The target is a bacterial TNase-like domain-containing protein.

Target sequence: MYEYKAKVMRWIDGDTLLVEVDLGFYVKKEEKVRLARINAPELTADVPYQLRLAKSARAKAKKFCPEGSLVALQTQKERRDRYARYLAEVIHEGKNLSDYLLEIGAAKPWK

Starting minibinder sequence: HNEPLSKEFLIVLDEFIEYALNYEEDKYNIKLSKKERKKRRKKLRKFVLKQYEFERKAGGSQESFIKFLKEIRQ

Predicted starting complex, target first:
Amino acid sequence: MYEYKAKVMRWIDGDTLLVEVDLGFYVKKEEKVRLARINAPELTADVPYQLRLAKSARAKAKKFCPEGSLVALQTQKERRDRYARYLAEVIHEGKNLSDYLLEIGAAKPWK
Amino acid sequence: HNEPLSKEFLIVLDEFIEYALNYEEDKYNIKLSKKERKKRRKKLRKFVLKQYEFERKAGGSQESFIKFLKEIRQ
């Protein structure tokens, strides 16, 4: 398992965010991160009320972990999904974001 | 009664659809071709209008939906 320091740059939706990863030696890189183990509503899914649920999930994630927050990213190797997003656990002030979003009902379990 | 969609509603709708297309490209690290984007735009517009019609039947208004679409983009 690898751990990186990062800064939250932008919440895309409730399970996807853009971060700036600190690679050490004054090297930083923007990366797209997908939260491990959860699935949040998408803004563009064609189901009833999904648009409002997606807005709510993103707002709750952003409220808990605002843009500019310093976080720890925990991932296995440089694992990326089929969309080249880092699959990671994100730790903010000692709290795992995936666990938090599950706990408050903003996301559902996902493998 | 189905009232005609206002000019403001149509502008806000089109702006939201472009935001939604950019969201999909951003979320999935993809770039849609011009043809793919045109096809997806039509589908997303249909989806958003279906949501509006659902909310209108539940008592919503054009103004409340305009506000909602703007808030998502914030």
């Amino acid at each position: 398992m690898y751990e990186y320091k990062a800064k939250v740059m932008r919440w895309i939706d409730g399970d996807t965010l853009l971060v700036e990863v600190d690679l050490g030696f004054y090297v930083k890189k923007e990366e797209k991160v997908r939260l491990a183990r959860i699935n949040a509503p998408e803004l563009t899914a064609d189901v009833p009320y999904q648009l409002r649920l997606a807005k709510s999930a993103r707002a709750k994630a952003k409220k808990f972990c605002p843009e500019g927050s310093l976080v720890a990213l925990q991932t296995q190797k440089e694992r990326r999904d089929r969309y080249a997003r880092y699959l990671a656990e994100v730790i903010h002030e000692g709290k795992n974001l995936s666990d938090y979003l599950l706990e408050i009902g903003a996301a559902k379990p996902w493998k | 009664h189905n009232e005609p969609l206002s000019k403001e509603f149509l502008i806000v709708l089109d702006e939201f659809i472009e935001y939604a297309l950019n969201y999909e490209e951003d979320k999935y690290n993809i770039k849609l071709s011009k043809k793919e984007r045109k096809k997806r735009r039509k589908k997303l517009r249909k989806f958003v209008l279906k949501q509006y019609e659902f909310e209108r039947k539940a008592g919503g208004s054009q103004e409340s939906f305009i506000k909602f679409l703007k808030e998502i983009r914030q």

Every structure and binding outcome described here is computed, and none has been measured.

Round 1 makes L44Q/Q51V in the binder's second helix, where L44 rests against target T44 and Q51 hydrogen-bonds to the backbone of target Y49. With both installed, the binder is predicted to be far inferior, so the starting sequence remains the working design. Q44 only grazes target T44, V51 lies against target P48, and binder F16, F68 and I72 lose some packing. Giving up a nonpolar contact and a backbone hydrogen bond together may unsettle the wider interface.

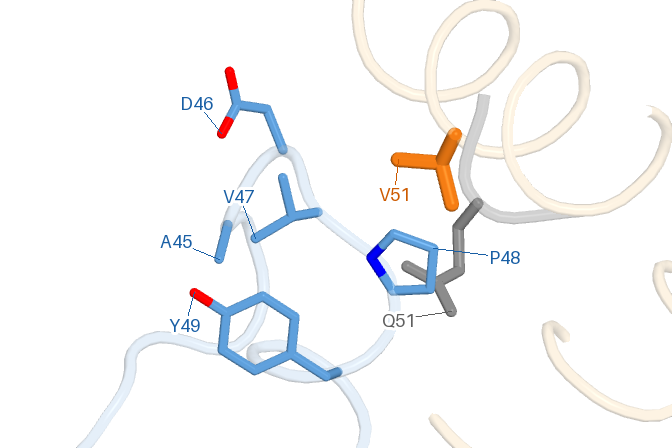
Q51V beside target P48 and Y49, with the old side chain in gray, the new one in orange and target residues in blue. These views use one predicted model apiece and draw its polar contacts as dashes; the discussion ignores those that don't recur across predictions.

Round 2 makes N29D/R40Q. Binder N29, in the loop after the first helix, hydrogen-bonds to target K32 and the backbone of Y83, while R40 in the second helix just brushes target T44. Against this variant, the working design holds a large predicted advantage. The variant cannot be placed reliably on the target. Aspartate lacks asparagine's hydrogen-bond donor, which may matter, but its effect cannot be separated from that of R40Q.

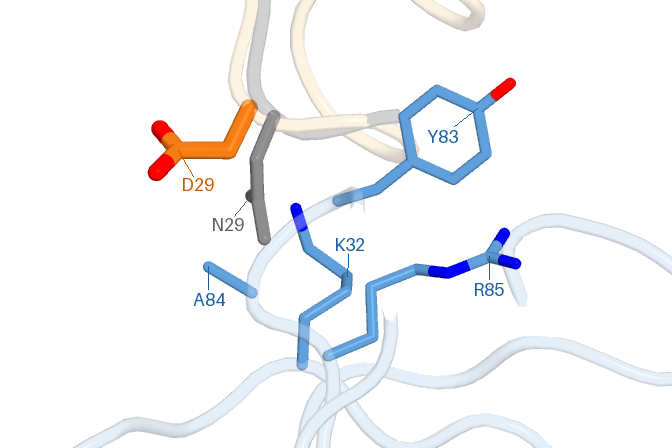
N29D laid onto the working design's pose, near target K32, Y83 and R85.

Round 3 makes D26I/N29E. Binder D26, in the first helix, forms salt bridges with target R10 and K32 and touches I12; binder N29 links target K32 and Y83. Taken together, the mutations appear to disfavor modelled binding and are dropped. I26 keeps the I12 contact and a backbone hydrogen bond to K32, and E29 pairs with K32. The R10 bridge and the Y83 bond are gone, however, and binder K27 and Y28 lose contacts with target R85. The new charge pair probably cannot replace that network.

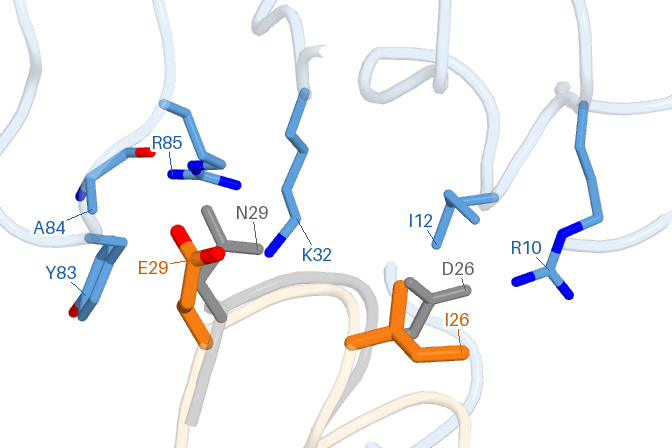
D26I/N29E among target R10, I12, K32, Y83 and R85.

Round 4 makes N29F/L69F, changing the loop's link to target K32 and Y83 along with a third-helix leucine that skims target L51. The computed effect on binding is strongly detrimental, and no dependable complex emerges. Phenylalanine cannot make asparagine's side-chain hydrogen bonds. All three replacements of N29 are consistent with a need for its amide, although each comes with a second mutation.

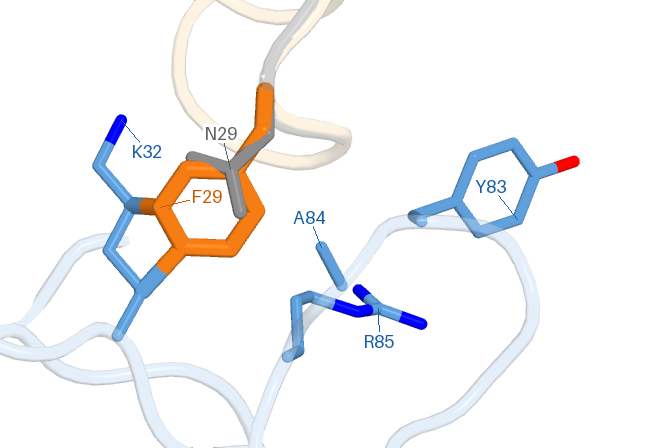
N29F near target K32, Y83, A84 and R85.

Round 5 makes K27I in the first helix. The lysine forms salt bridges with target D13 and D15, hydrogen-bonds to T16, lies against E42 and bonds to R85 through its backbone. The K27I variant is predicted to lose much of its affinity, and its placement is uncertain. This acidic patch probably needs the positive charge, even with target R34 and R85 nearby.

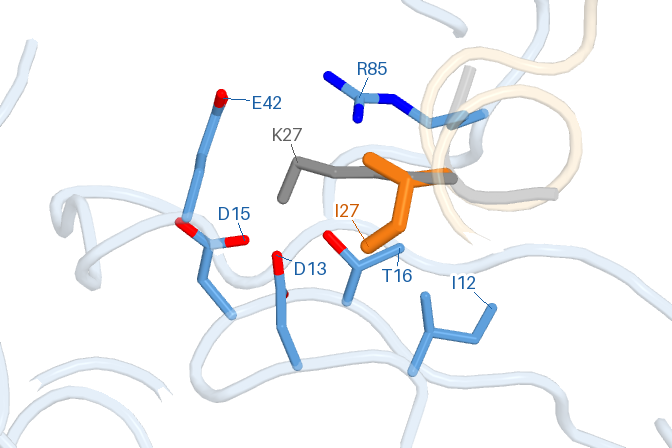
K27I laid onto the working design's pose, beside target D13, D15, T16 and E42.

Round 6 makes L69R, at the third-helix position that only skims target L51. With arginine installed, the binder is expected to be much poorer, and leucine stays. R69 hardly reaches L51 either, but binder E24 and L44 lose their packing against target T44, and binder Q51 moves its hydrogen bond from target Y49 to A45. The local contacts do not explain the loss; the leucine may help hold the binder's helices in position.

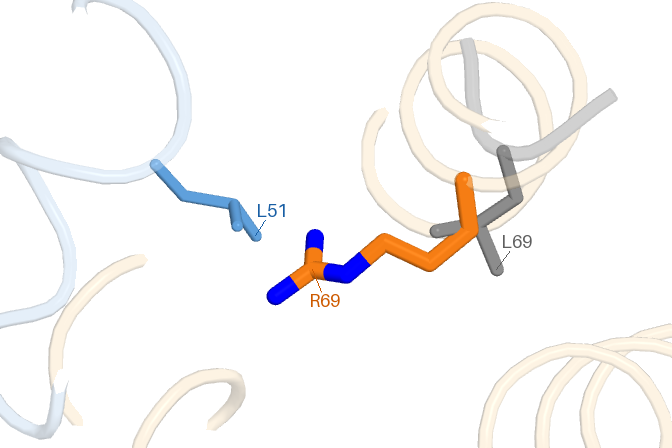
L69R next to target L51.

Round 7 makes D26E/F54Y. Binder D26 bridges target R10 and K32, and F54 in the second helix leans on target Y49. Against the working design, the predicted advantage goes to the variant, and both mutations are carried forward. E26 loses the K32 salt bridge but keeps the R10 bridge, the I12 contact and the backbone bond to K32. Y54 covers target P48 as well as Y49. Broader packing on this target loop is a plausible benefit, though neither mutation is tested alone.

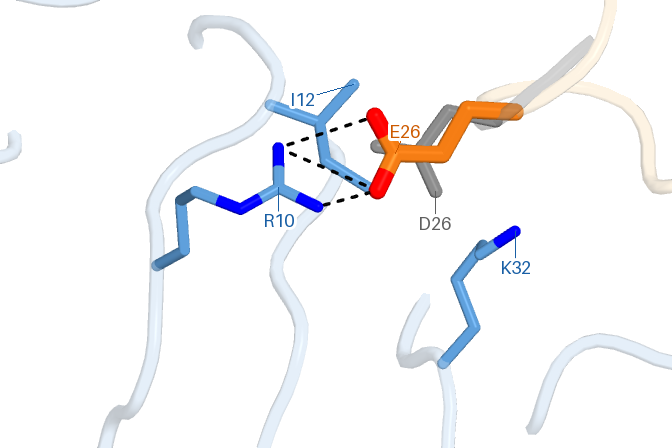
D26E with target R10, I12 and K32.

Round 8 makes E24V/Y28L in the first helix. E24 touches and hydrogen-bonds to target T44, while Y28 hydrogen-bonds to target E42 and lies against Y83 and R85. As a pair, the mutations appear to disfavor predicted binding heavily, leaving no trustworthy bound arrangement. Both remove hydrogen-bonding groups, which suggests that nonpolar bulk alone does not suit this stretch.

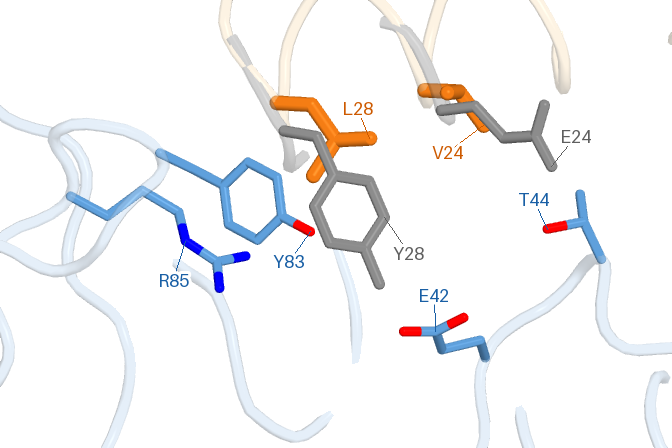
E24V/Y28L laid onto the working design's pose, near target E42, T44, Y83 and R85.

Round 9 makes K27L/F47K. Binder K27 pairs with target D13 and D15, and F47 in the second helix sits against target D46. The modelled effect on binding is severely detrimental, and the complex is too uncertain to show whether K47 reaches D46. Leucine, like isoleucine, offers the aspartates no charge, which could explain the result, although F47K may contribute.

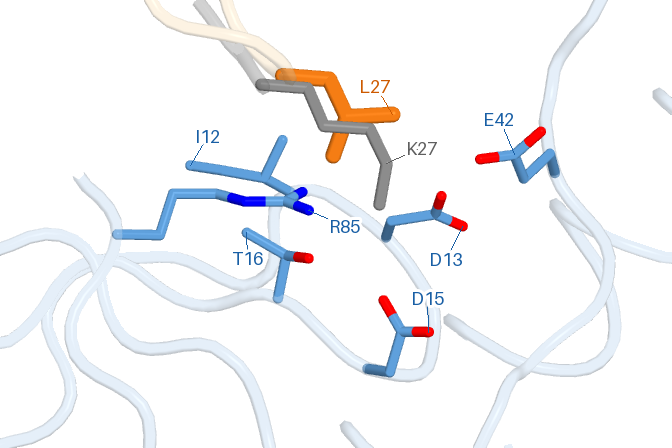
K27L among target D13, D15, T16, E42 and R85.

Round 10 makes K27E/F68E, changing the same lysine and a third-helix phenylalanine that lies across target L51, R52 and K55. This variant is computed to lose affinity sharply and has no reliable docking position. E27 would presumably repel target D13 and D15, while E68 gives up an aromatic surface against the target helix. Any attraction to R52 or K55 seems insufficient to compensate.

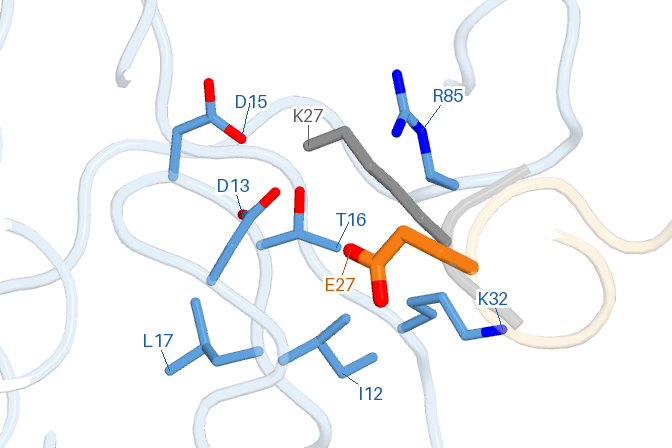
K27E laid onto the working design's pose, near target D13, D15, T16 and K32.

Round 11 makes Y28R, replacing the tyrosine that bonds to target E42 and rests on Y83 and R85. With this mutation installed, the binder is predicted to be inferior, so tyrosine is kept. R28 forms a salt bridge with E42 and still touches Y83, but no longer lies against R85. A neutral ring with a hydroxyl probably fits better between an acid and an arginine than another positive charge does.

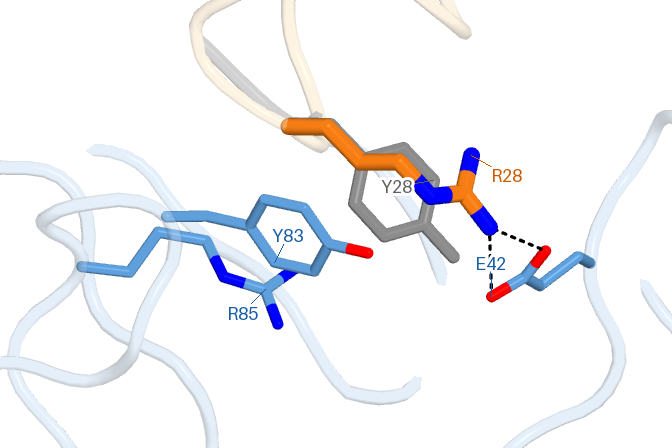
Y28R with target E42, Y83 and R85.

Round 12 makes Y19Q in the first helix, where the tyrosine hydrogen-bonds to target R58. The predicted comparison favors the working design by a wide margin. Q19 makes no lasting contact with the target, and binder I72 loses its contact with target L43. Glutamine can form hydrogen bonds, but it likely lacks the reach and rigidity needed here.

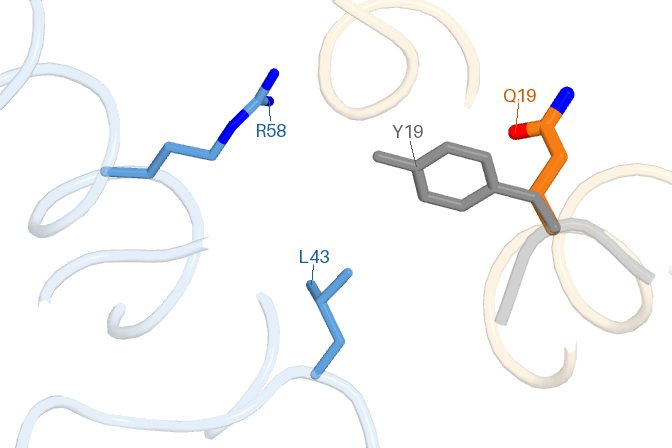
Y19Q near target L43 and R58.

Round 13 makes Y23V/E26D. Binder Y23, in the first helix, nestles among target I12, D13, L43 and T44, hydrogen-bonding to D13 and the L43 backbone; binder E26 pairs with target R10. Taken together, the mutations appear to weaken computed binding, and neither is kept. D26 regains the salt bridge with target K32, but V23 touches only L43. The loss of the tyrosine's ring and hydroxyl is the likelier cause, though this round does not isolate it.

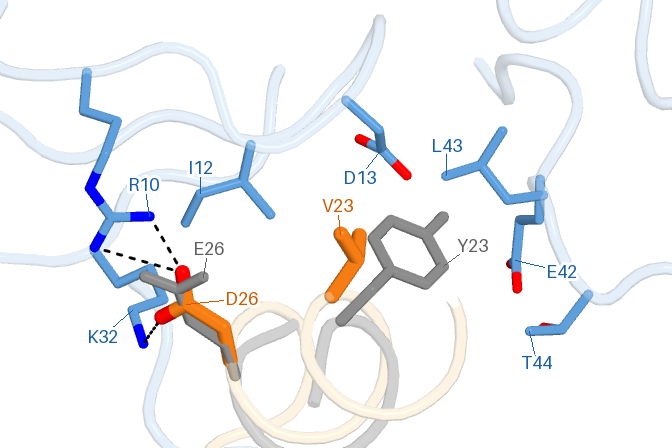
Y23V/E26D among target R10, I12, D13, K32 and L43.

Round 14 makes E26D/Q51S. Binder E26 pairs with target R10, and Q51 bonds to the backbone of target Y49 while touching Y49 and L51. The predicted effect on binding is favorable, and the variant becomes the working design, with position 26 back at its starting residue. D26 bridges both target R10 and K32, S51 hydrogen-bonds to the backbone of target P48, and binder F47 gains contact with target T44. The restored bridge, a closer fit around the small serine, or both may be responsible.

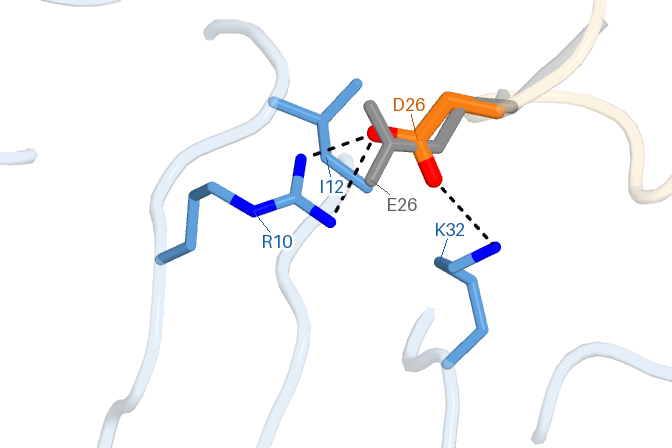
E26D with target R10, I12 and K32.

Round 15 makes A20L in the first helix, where alanine scarcely reaches target T44. The A20L variant gains predicted affinity and is carried forward. L20 fits against target L43 and T44, binder Y19 now touches L43 too, and binder E71 adds packing with target K55. Binder F47 moves from target D46 toward L51, while binder Y23 loses its T44 contact. The larger side chain probably fills spare room and draws a nonpolar cluster together around L43.

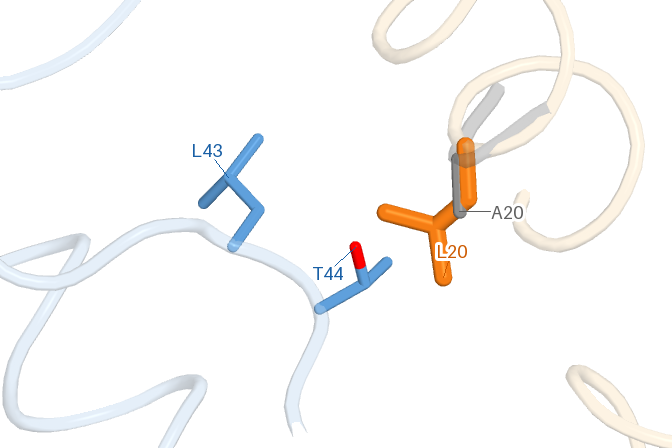
A20L beside target L43 and T44.

Round 16 makes I30K, at a binder loop position with no persistent target contact. With lysine installed, the binder is predicted to be about equivalent, and the working design keeps isoleucine. K30 also stays clear of the target, and the only contact lost is the packing of binder E71 against target K55. The position likely tolerates the change because it lies outside the interface.

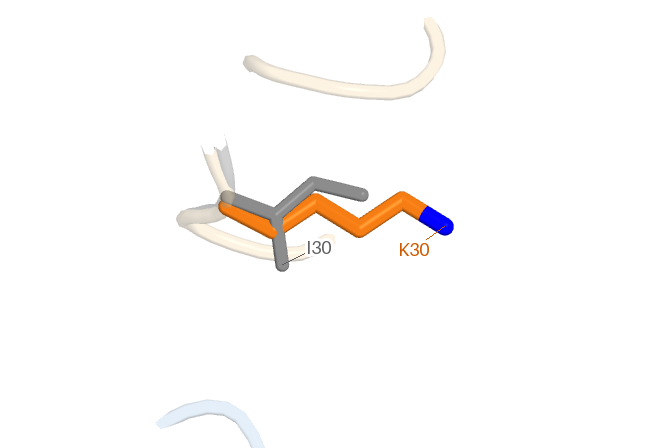
I30K, with no target residue close enough to be drawn.

Round 17 makes F47I/A58Q in the second helix. F47 now touches target L43, T44, A45, Q50 and L51, whereas binder A58 has no regular partner on the target. Against the working design, the computed result is roughly a tie, and the pair is not adopted. I47 touches only target D46, and Q58 remains unengaged. Binder Y23 regains target T44 and binder S51 recovers a bond to the backbone of target P48, which may offset the lost aromatic packing.

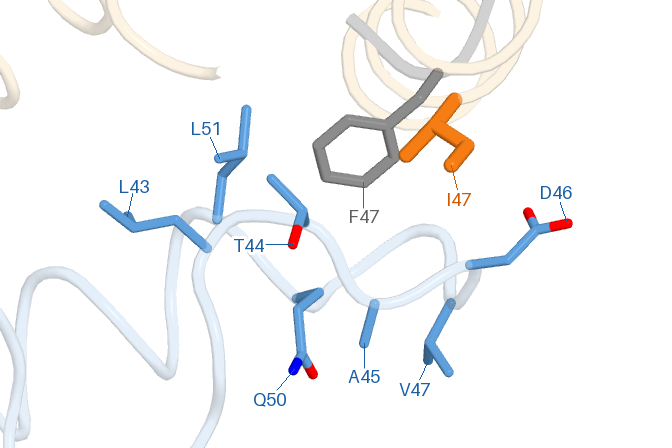
F47I near target L43, T44, D46, Q50 and L51.

Round 18 makes Y54L/I72W. Binder Y54 covers target P48 and Y49, while I72 in the third helix rests on target L51 and K55 and bonds to R58 through its backbone. Together, the mutations appear to disfavor modelled binding strongly and are dropped. L54 keeps the same partners, and W72 leaves L51 to spread across target L43, A54, K55 and R58. Binder Y19 loses L43, and binder E24 comes close to the like-charged target E42. The bulky tryptophan may distort the fit, though the lost ring at position 54 could also matter.

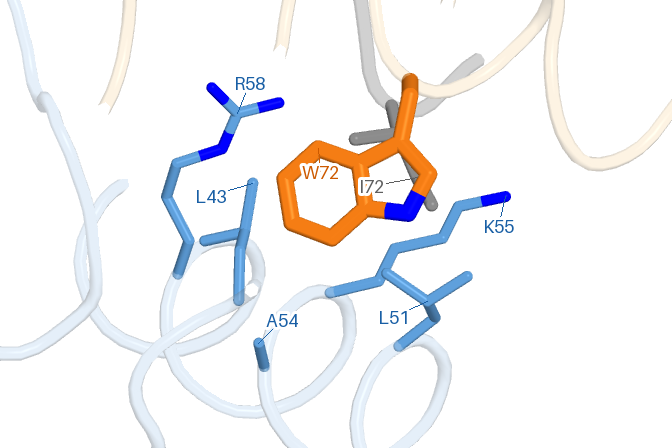
I72W among target L43, L51, A54, K55 and R58.

The best design is the working design from round 15. It carries A20L/Q51S/F54Y and is predicted to bind far better than the start, with a confidently modelled interface.

Final sequence: HNEPLSKEFLIVLDEFIEYLLNYEEDKYNIKLSKKERKKRRKKLRKFVLKSYEYERKAGGSQESFIKFLKEIRQ

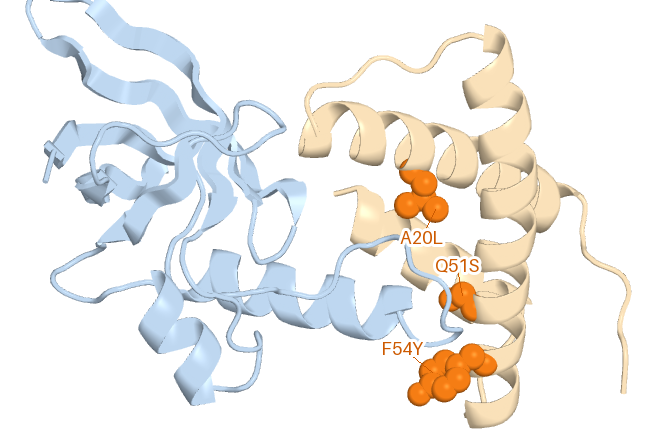
The final complex, with the target in pale blue, the binder in pale orange and the A20L/Q51S/F54Y side chains as orange spheres.

The predictions favor a binder whose first helix and following loop match the target's polar groups closely. That means lysine at 27 for target D13 and D15, and tyrosines at 19, 23 and 28 to reach target R58, D13 and E42 while packing with their rings. Position 26 suits an acid facing target R10, and both aspartate and glutamate appear in improved designs. E24 and N29 seem worth keeping for their hydrogen bonds, though the evidence comes only from paired mutations.

Beside that network, the predictions favor well-fitted nonpolar packing: leucine at 20 against target L43 and T44, the only gain traced to a single mutation, and F68 and I72 along the target helix bearing L51 and K55. Serine at 51 and tyrosine at 54 seem to suit the target's P48 and Y49 loop, although each arrives with another change. Binder positions 30, 47 and 58 tolerate the replacements tried. The changes to avoid are removing or reversing the charge at 27, replacing the first helix's contact tyrosines and putting arginine at 69, and possibly also a polar residue at 44 or extra bulk at 72.